The starting design is a 63-residue minibinder, two helices joined by a loop, modelled against a universal stress protein from Noviherbaspirillum.

Target sequence: MKILIALDGSDCSKLVQKYVTTHPALFDAPHDCMALTVVPDVPPHAAAVVGKNVVTNYIREEAEKVLSPVRRFFEENGYNIKTQFKHGHAPEIIAETATKGAYDLIVMGSHGHSALGSLVTGSVTAKVLAYCKVPVLIVR

Starting binder sequence: RLEELLEQIEEANEKVNVIEPLIDFAKRQGASKSVIRELEKEYEELQEYFEELMEEYEEEMNQ

Predicted starting complex, target first:
């Protein structure tokens, strides 16, 4: 199976990482796992103020803040996980990536990195389910 | 109505969470004081907007 693991560095995202590494029957070879993080776009006015090069470098740095610890966590647990970052609106990017990449499963947490996690339960997850038909495993 | 407010709150919160670390990044890259001031102004405006949305949400929940 091709498995897309959506991570944002939140506490719920860390539960996803733990679940994957503790269930090797589901996620080890021959299954192909890709860890994806989606960096939110810089608002247009702020992007104009700082300029395109600053925006590009900022997005890379923010993605690495999420993906570097993810790679380290998986390596310490015996995995050499593939990682990728994209930028945009997370539910749309996740759904598009899973569909166009012919993924068989999306794995994600119930909440994101937001301070609103208790108020807006699963909004990214709910939108992903609405945007594509790829099965979703929700870790909580 | 509540669903629309939650969407707006989520969007505003996402923008706040981008602008805050962008300010720090811009400072580290040597951005001018005027650039930093513009970003800080946008951050404050987004925080005020977010707080207004949260107040409206709480009012709707208490009715």
């Amino acid at each position: 199976m091709k498995i897309l693991i959506a991570l944002d560095g939140s506490d719920c995202s860390k539960l996803v990482q733990k679940y994957v590494t503790t269930h090797p029957a589901l996620f080890d070879a021959p299954h192909d796992c890709m860890a994806l993080t989606v960096v939110p776009d810089v608002p247009p006015h702020a992007a104009a103020v700082v300029g395109k090069n600053v925006v590009t470098n900022y997005i890379r740095e923010e993605a690495e803040k999420v993906l570097s610890p993810v790679r380290r966590f998986f390596e310490e647990n015996g995995y050499n996980i593939k990682t990728q970052f994209k930028h945009g609106h997370a539910p749309e990017i996740i759904a598009e990536t899973a569909t166009k990449g012919a993924y068989d499963l999306i794995v994600m947490g119930s909440h994101g990195h937001s301070a609103l996690g208790s108020l807006v339960t699963g909004s990214v997850t709910a939108k992903v389910l609405a945007y594509c038909k790829v099965p979703v495993l929700i870790v909580r | 109505r509540l669903e629309e407010l939650l969407e707006q709150i989520e969007e505003a919160n996402e923008k706040v969470n981008v602008i805050e670390p962008l300010i720090d990044f811009a400072k580290r890259q040597g951005a001018s004081k005027s650039v930093i001031r513009e970003l800080e102004k946008e951050y404050e405006e987004l925080q005020e907007y977010f707080e207004e949305l949260m107040e409206e949400y709480e009012e709707e929940m208490n009715q």

The binder's first helix supplies most of the interface. Its E7 and E10 form salt bridges with target K127, V18 rests among target P40, V42, P43 and Y58, and P21, L22 and F25 gather around that same tyrosine. On the second helix, V35, E38, L39 and E42 meet the target's helical stretch from H45 to V50.

All structures and outcomes here are computed predictions about the interface, not measurements. Every mutation is in the binder, and each variant is made from the running best, initially the starting design.

## Variant 1: positions 9 and 10

The mutations are I to P at position 9, which grazes target L116, and E to K at position 10, which pairs with target K127. What this variant does to predicted binding is essentially nothing, and it is set aside. P9 still grazes target L116, while K10 lies against it and hydrogen-bonds to target S123, perhaps offsetting the lost salt bridge.

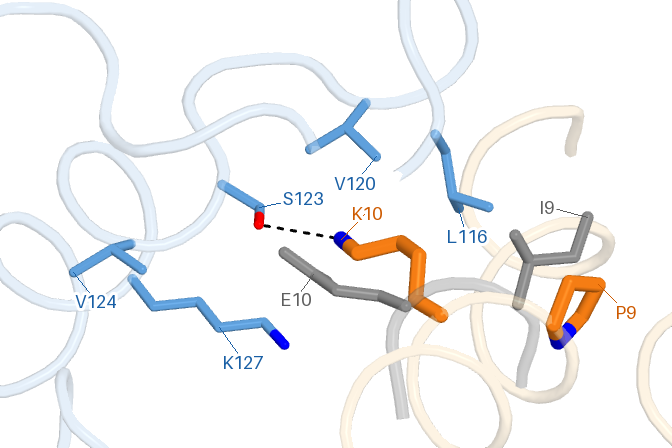
The mutations at positions 9 and 10 (old side chains gray, new orange) beside target L116, V120, S123, V124 and K127 (blue). Each close-up shows one of several predicted models, with close polar atoms joined by dashes; a bond that most other predictions lack is treated as absent in the text.

## Variant 2: positions 28 and 54

R to K at position 28 alters a residue that pairs with target E61 near the like-charged K65; M to R at position 54 alters one without lasting target contact. So, this variant versus the running best: they are predicted to bind about the same, and neither mutation is kept. Neither new residue holds a contact, suggesting that the salt bridge contributes little.

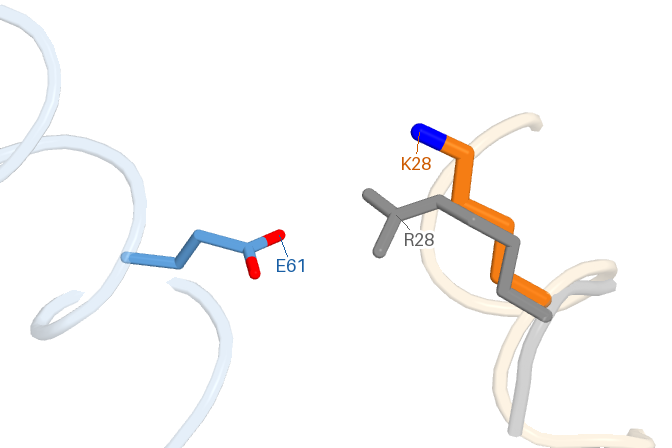
R to K at position 28, with target E61.

## Variant 3: positions 9 and 39

I to M at position 9, beside target L116, accompanies L to A at position 39, where leucine nestles against target A46, V49 and V50. Following these mutations, the binder is expected to bind less tightly, so both are dropped. A39 only brushes target V49, M9 makes no stable contact, and binder E10 loses its salt bridge. Neighbors gain some packing, but alanine probably leaves the hydrophobic patch underfilled.

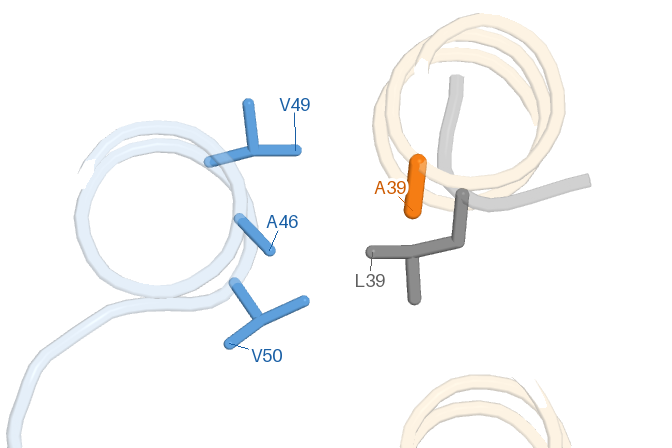
L to A at position 39, with target A46, V49 and V50.

## Variant 4: positions 22 and 50

This variant combines L to G at position 22, which rests on target Y58, with F to L at position 50, which rests on target L116. Due to these mutations, the modelled interaction is severely undermined, and the running best stands. No reliable placement emerges for the binder. Glycine removes a side chain and favors helices poorly, a plausible cause that this pairing cannot isolate.

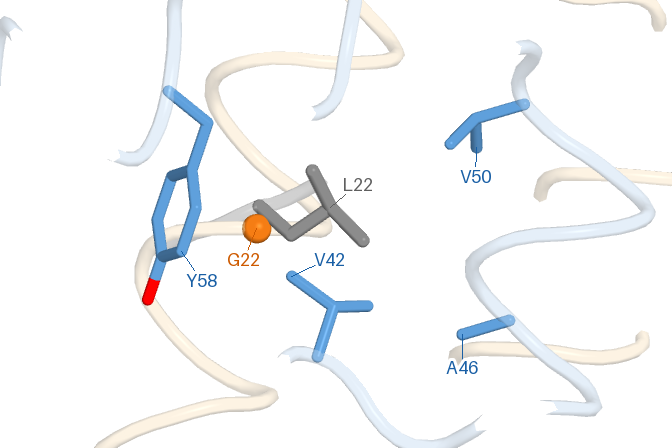
L to G at position 22, with target V42, A46, V50 and Y58.

## Variant 5: positions 18 and 22

V to I at position 18 and L to I at position 22 both affect contacts with target Y58; V18 also touches target P40, V42 and P43. What the variant does to predicted binding is reduce it sharply, and it is discarded. Its bound arrangement is uncertain. Although both mutations look conservative, extra bulk or branching nearer the backbone may spoil a close fit.

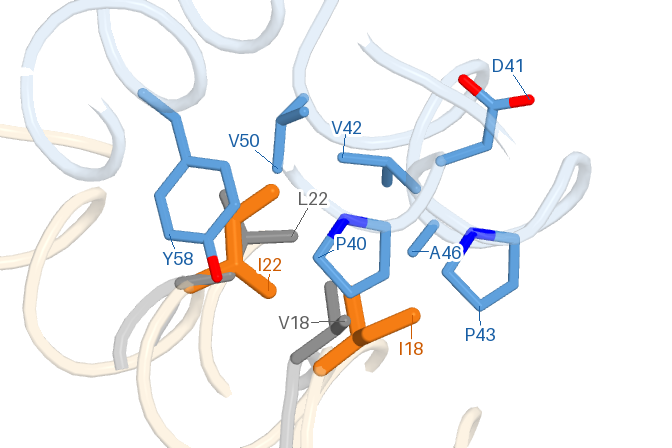
Isoleucine substitutions at positions 18 and 22, with target P40 to P43, A46, V50 and Y58.

## Variant 6: positions 25 and 39

F to K at position 25 replaces a ring lying across target V54, N57, Y58 and E61, while L to I at position 39 reshapes the contact with target A46, V49 and V50. Set against the running best, the variant is predicted to bind more weakly and is not kept. I39 retains leucine's partners. K25 gains a salt bridge to target E61 but loses V54, and binder V18 loses its backbone hydrogen bond to target Y58. An exposed ion pair may be poor compensation for aromatic packing.

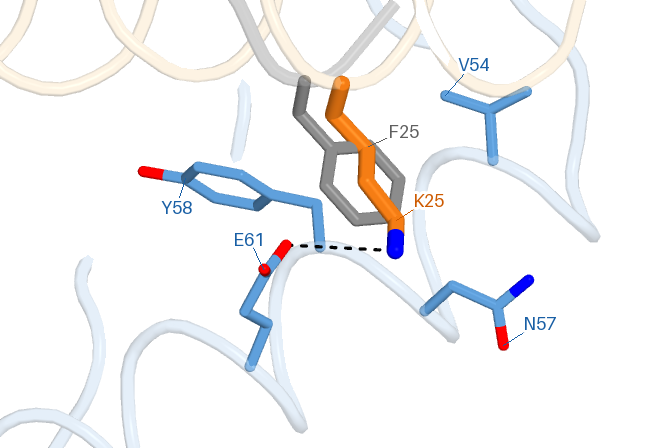
F to K at position 25, with target V54, N57, Y58 and E61.

## Variant 7: positions 19 and 22

The mutations are I to V at position 19, against target P43, and L to Y at position 22, against target Y58. Following them, the binder is expected to bind far less tightly, and both are rejected. V19 keeps its partner, and Y22 reaches target V42, A46, V50, V55 and Y58, but binder P21 loses that tyrosine. The larger ring may wedge the surfaces apart, so touching more residues need not mean fitting better.

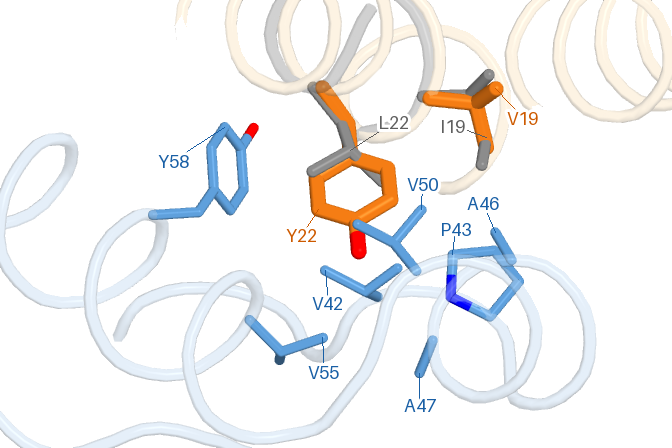
L to Y at position 22 and I to V at position 19, with target V42, P43, A46, A47, V50, V55 and Y58.

## Variant 8: positions 18 and 31

V to T at position 18 puts a hydroxyl among target P40, V42, P43 and Y58. A to L at position 31 enlarges a loop residue with no persistent target contact. Due to these mutations, the predicted interaction is reinforced, and the variant becomes the running best.

L31 now reaches target V50 and V54. T18 gives up target P40 but keeps its other partners and the backbone hydrogen bond to Y58, while binder L39 loses target V49. The loop's new hydrophobic contact is a likely contributor, though neither mutation is tested alone.

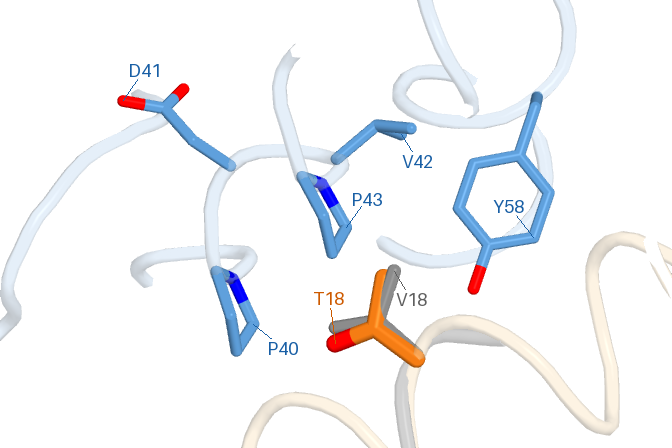
V to T at position 18, with target P40, D41, V42, P43 and Y58.

## Variant 9: positions 38 and 39

On the second helix, E to G at position 38 removes a side chain leaning on target V49, and L to V at position 39 shortens one touching target A46 and V50. What this does to computed binding is reduce it, so the running best stays. Both new residues only skim the target, and binder E42 loses its hydrogen bond to the backbone of target A46. Shorter reach and a more flexible helix could both contribute.

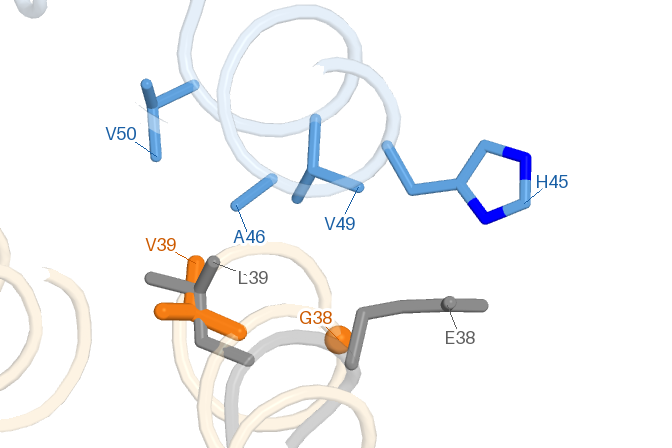
E to G at position 38 and L to V at position 39, with target H45, A46, V49 and V50.

## Variant 10: positions 31 and 42

L to W at position 31 changes the loop's contact with target V50 and V54. E to W at position 42 replaces a hydrogen-bond partner of target H45 and the A46 backbone. So, this variant versus the running best: it is predicted to bind far more weakly, and is abandoned. With no dependable model of the complex, crowding by the large rings and lost hydrogen bonds remain conjectures.

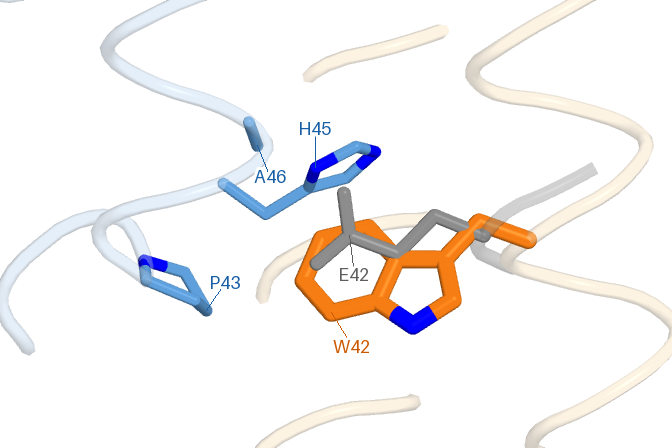
E to W at position 42, with target P43, H45 and A46.

## Variant 11: positions 14 and 19

E to I at position 14 and I to A at position 19 alter residues resting on target P40 and P43, respectively. Following these mutations, the binder is expected to hold the target less tightly, and neither is carried forward. I14 keeps its contact, but A19 falls out of reach, and binder E42 trades its hydrogen bond to target H45 for packing. Reduced coverage of target P43 may explain the decline.

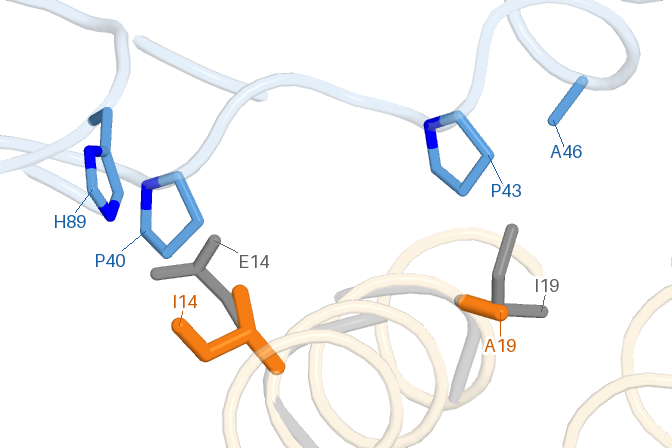
E to I at position 14 and I to A at position 19, with target P40, P43, A46 and H89.

## Variant 12: positions 9 and 25

I to F at position 9, which now lies against target L116, joins F to R at position 25, which spans target V54, N57, Y58 and E61. Due to this pair, the modelled interaction is greatly undermined, leaving the running best unchanged. F9 adds target A115, while binder F50 loses target L116. Like lysine, R25 pairs with target E61 and relinquishes V54, again suggesting that charge cannot replace the ring.

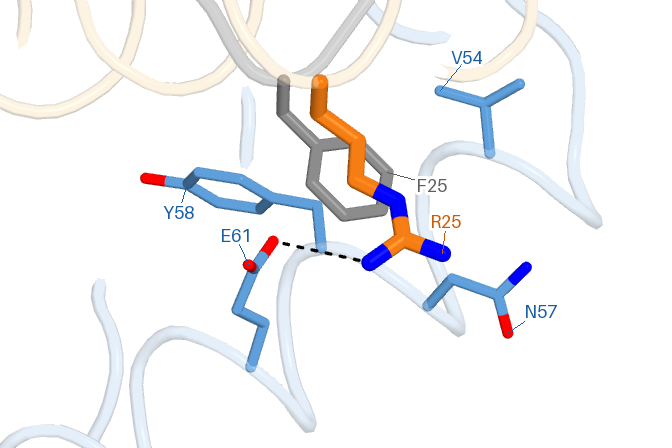
F to R at position 25, with target V54, N57, Y58 and E61.

## Variant 13: positions 10 and 25

E to Q at position 10 neutralizes a partner of target S123 and K127, and F to S at position 25 removes the ring from the target helix bearing Y58. The predicted effect is to reduce binding, and the variant is dropped. Q10 makes only glancing contacts. S25 touches target Y58 and hydrogen-bonds to E61, but probably covers too little surface, even with binder Q29 now meeting target V54.

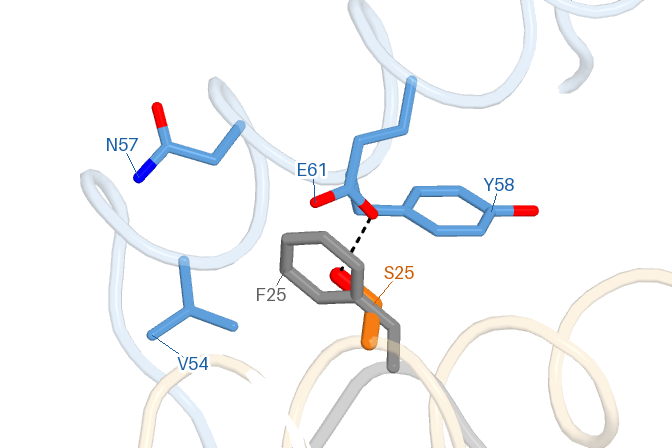
F to S at position 25, with target V54, N57, Y58 and E61.

## Variant 14: positions 22 and 25

L to G at position 22, currently touching target V42 and Y58, comes with F to I at position 25, another partner of that tyrosine. Compared with the running best, this variant is predicted to bind much more weakly and is rejected. Its placement is unresolved, but stripping back the packing around target Y58 is a reasonable explanation.

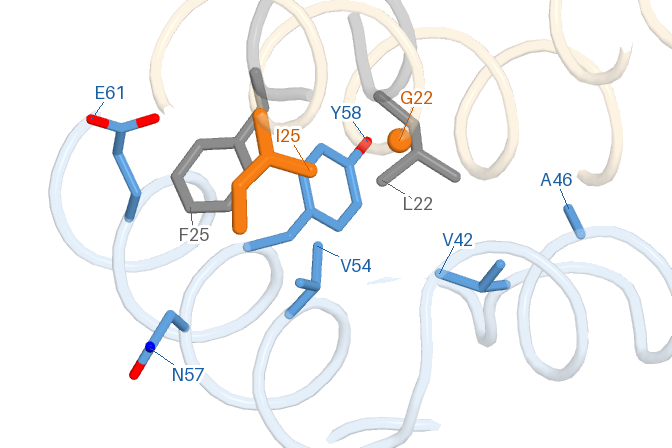
L to G at position 22 and F to I at position 25, laid onto the earlier design's pose, with target V42, A46, V54, N57, Y58 and E61.

## Variant 15: positions 14 and 21

E to I at position 14, against target P40, is now paired with P to R at position 21, against target Y58. Following these mutations, the binder is expected to bind more tightly, and both enter the running best.

I14 stays on target P40, while R21 lies along target Y58 and E62. Binder L22 gains target V50 and binder L39 regains target V49, although T18 loses its backbone hydrogen bond. Removing proline may relax the helix, arginine may suit the nearby acid, and isoleucine may suit the target's nonpolar proline ring. Their shares cannot be separated.

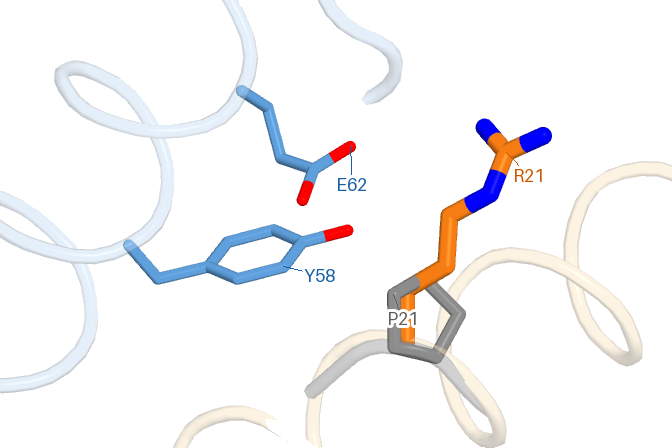
P to R at position 21, with target Y58 and E62.

## Variant 16: positions 13 and 19

The mutations are N to E at position 13, which brushes target A115, and I to L at position 19, which sits on target P43. With these, the predicted interaction is essentially undisturbed, and neither is kept. L19 preserves its contact. E13 meets target S114 and A115 and hydrogen-bonds to the latter's backbone, a gain perhaps cancelled by the cost of shedding water.

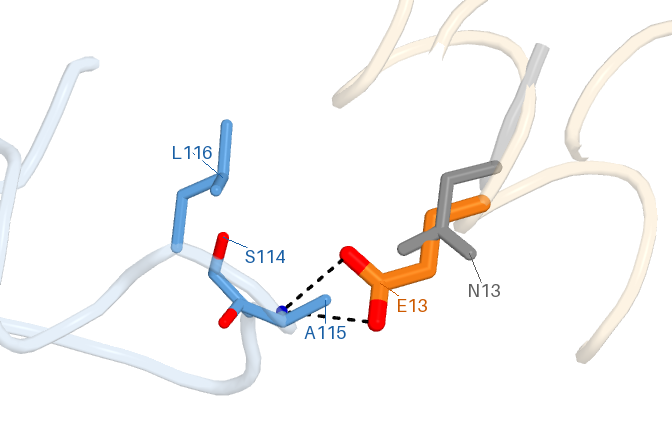
N to E at position 13, with target S114, A115 and L116.

## Variant 17: positions 13 and 15

N to E at position 13, near target A115, returns alongside K to D at position 15, which touches target P43. What this variant does to predicted binding is next to nothing, so the running best remains. E13 makes no lasting contact this time, and D15 still meets target P43, suggesting that charge matters little here.

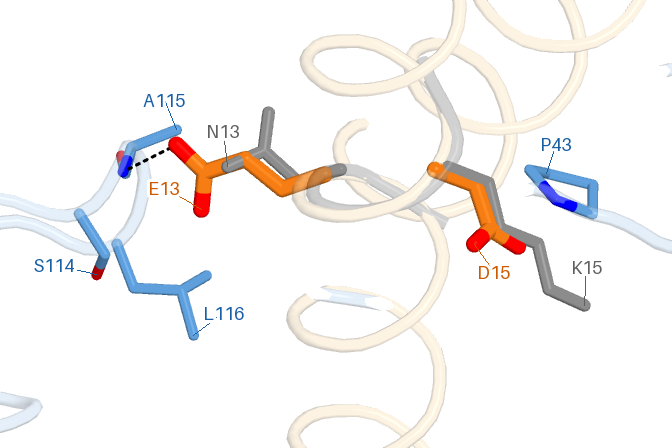
N to E at position 13 and K to D at position 15, with target P43, S114, A115 and L116.

## The resulting design and what the target favors

The overall best is variant 15, carrying E to I at position 14, V to T at position 18, P to R at position 21 and A to L at position 31. Its interface is confidently modelled, and it is predicted to bind far better than the starting design.

Final binder sequence: RLEELLEQIEEANIKVNTIERLIDFAKRQGLSKSVIRELEKEYEELQEYFEELMEEYEEEMNQ

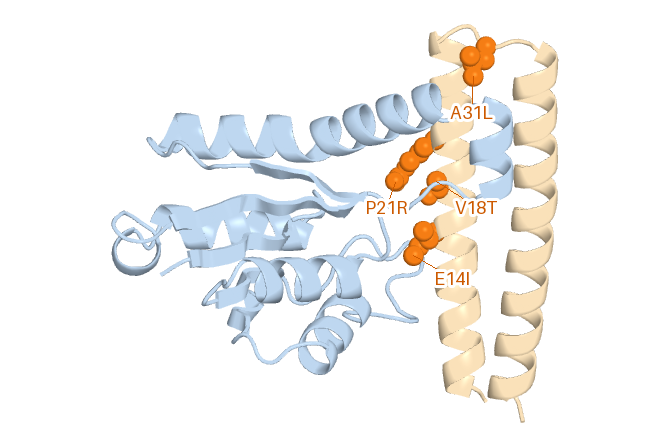
The whole final complex, with the target pale blue, the binder pale orange and side chains that differ from the start as orange spheres.

Because the mutations come in pairs, preferences at single positions are inferences. The predictions favor closely fitted hydrophobic packing around target Y58, with leucine at binder position 22 and phenylalanine at 25; every variant replacing either fares worse. They also favor leucines at binder positions 31 and 39 to cover target A46, V49, V50 and V54, and isoleucine or leucine at 19 against target P43. Around this core, the favored binder has isoleucine at 14, a compact threonine at 18, arginine in place of proline at 21, and a hydrogen-bonding glutamate at 42.

Binder positions 13, 15 and 28 appear tolerant, and the salt bridges from 10 and 28 seem dispensable. The predictions argue against glycine in the contacting helices, shortened side chains at 19 or 39, large rings at 22 or at 31 and 42 together, and exchanging the aromatic surface at 25 for a salt bridge or hydrogen bond.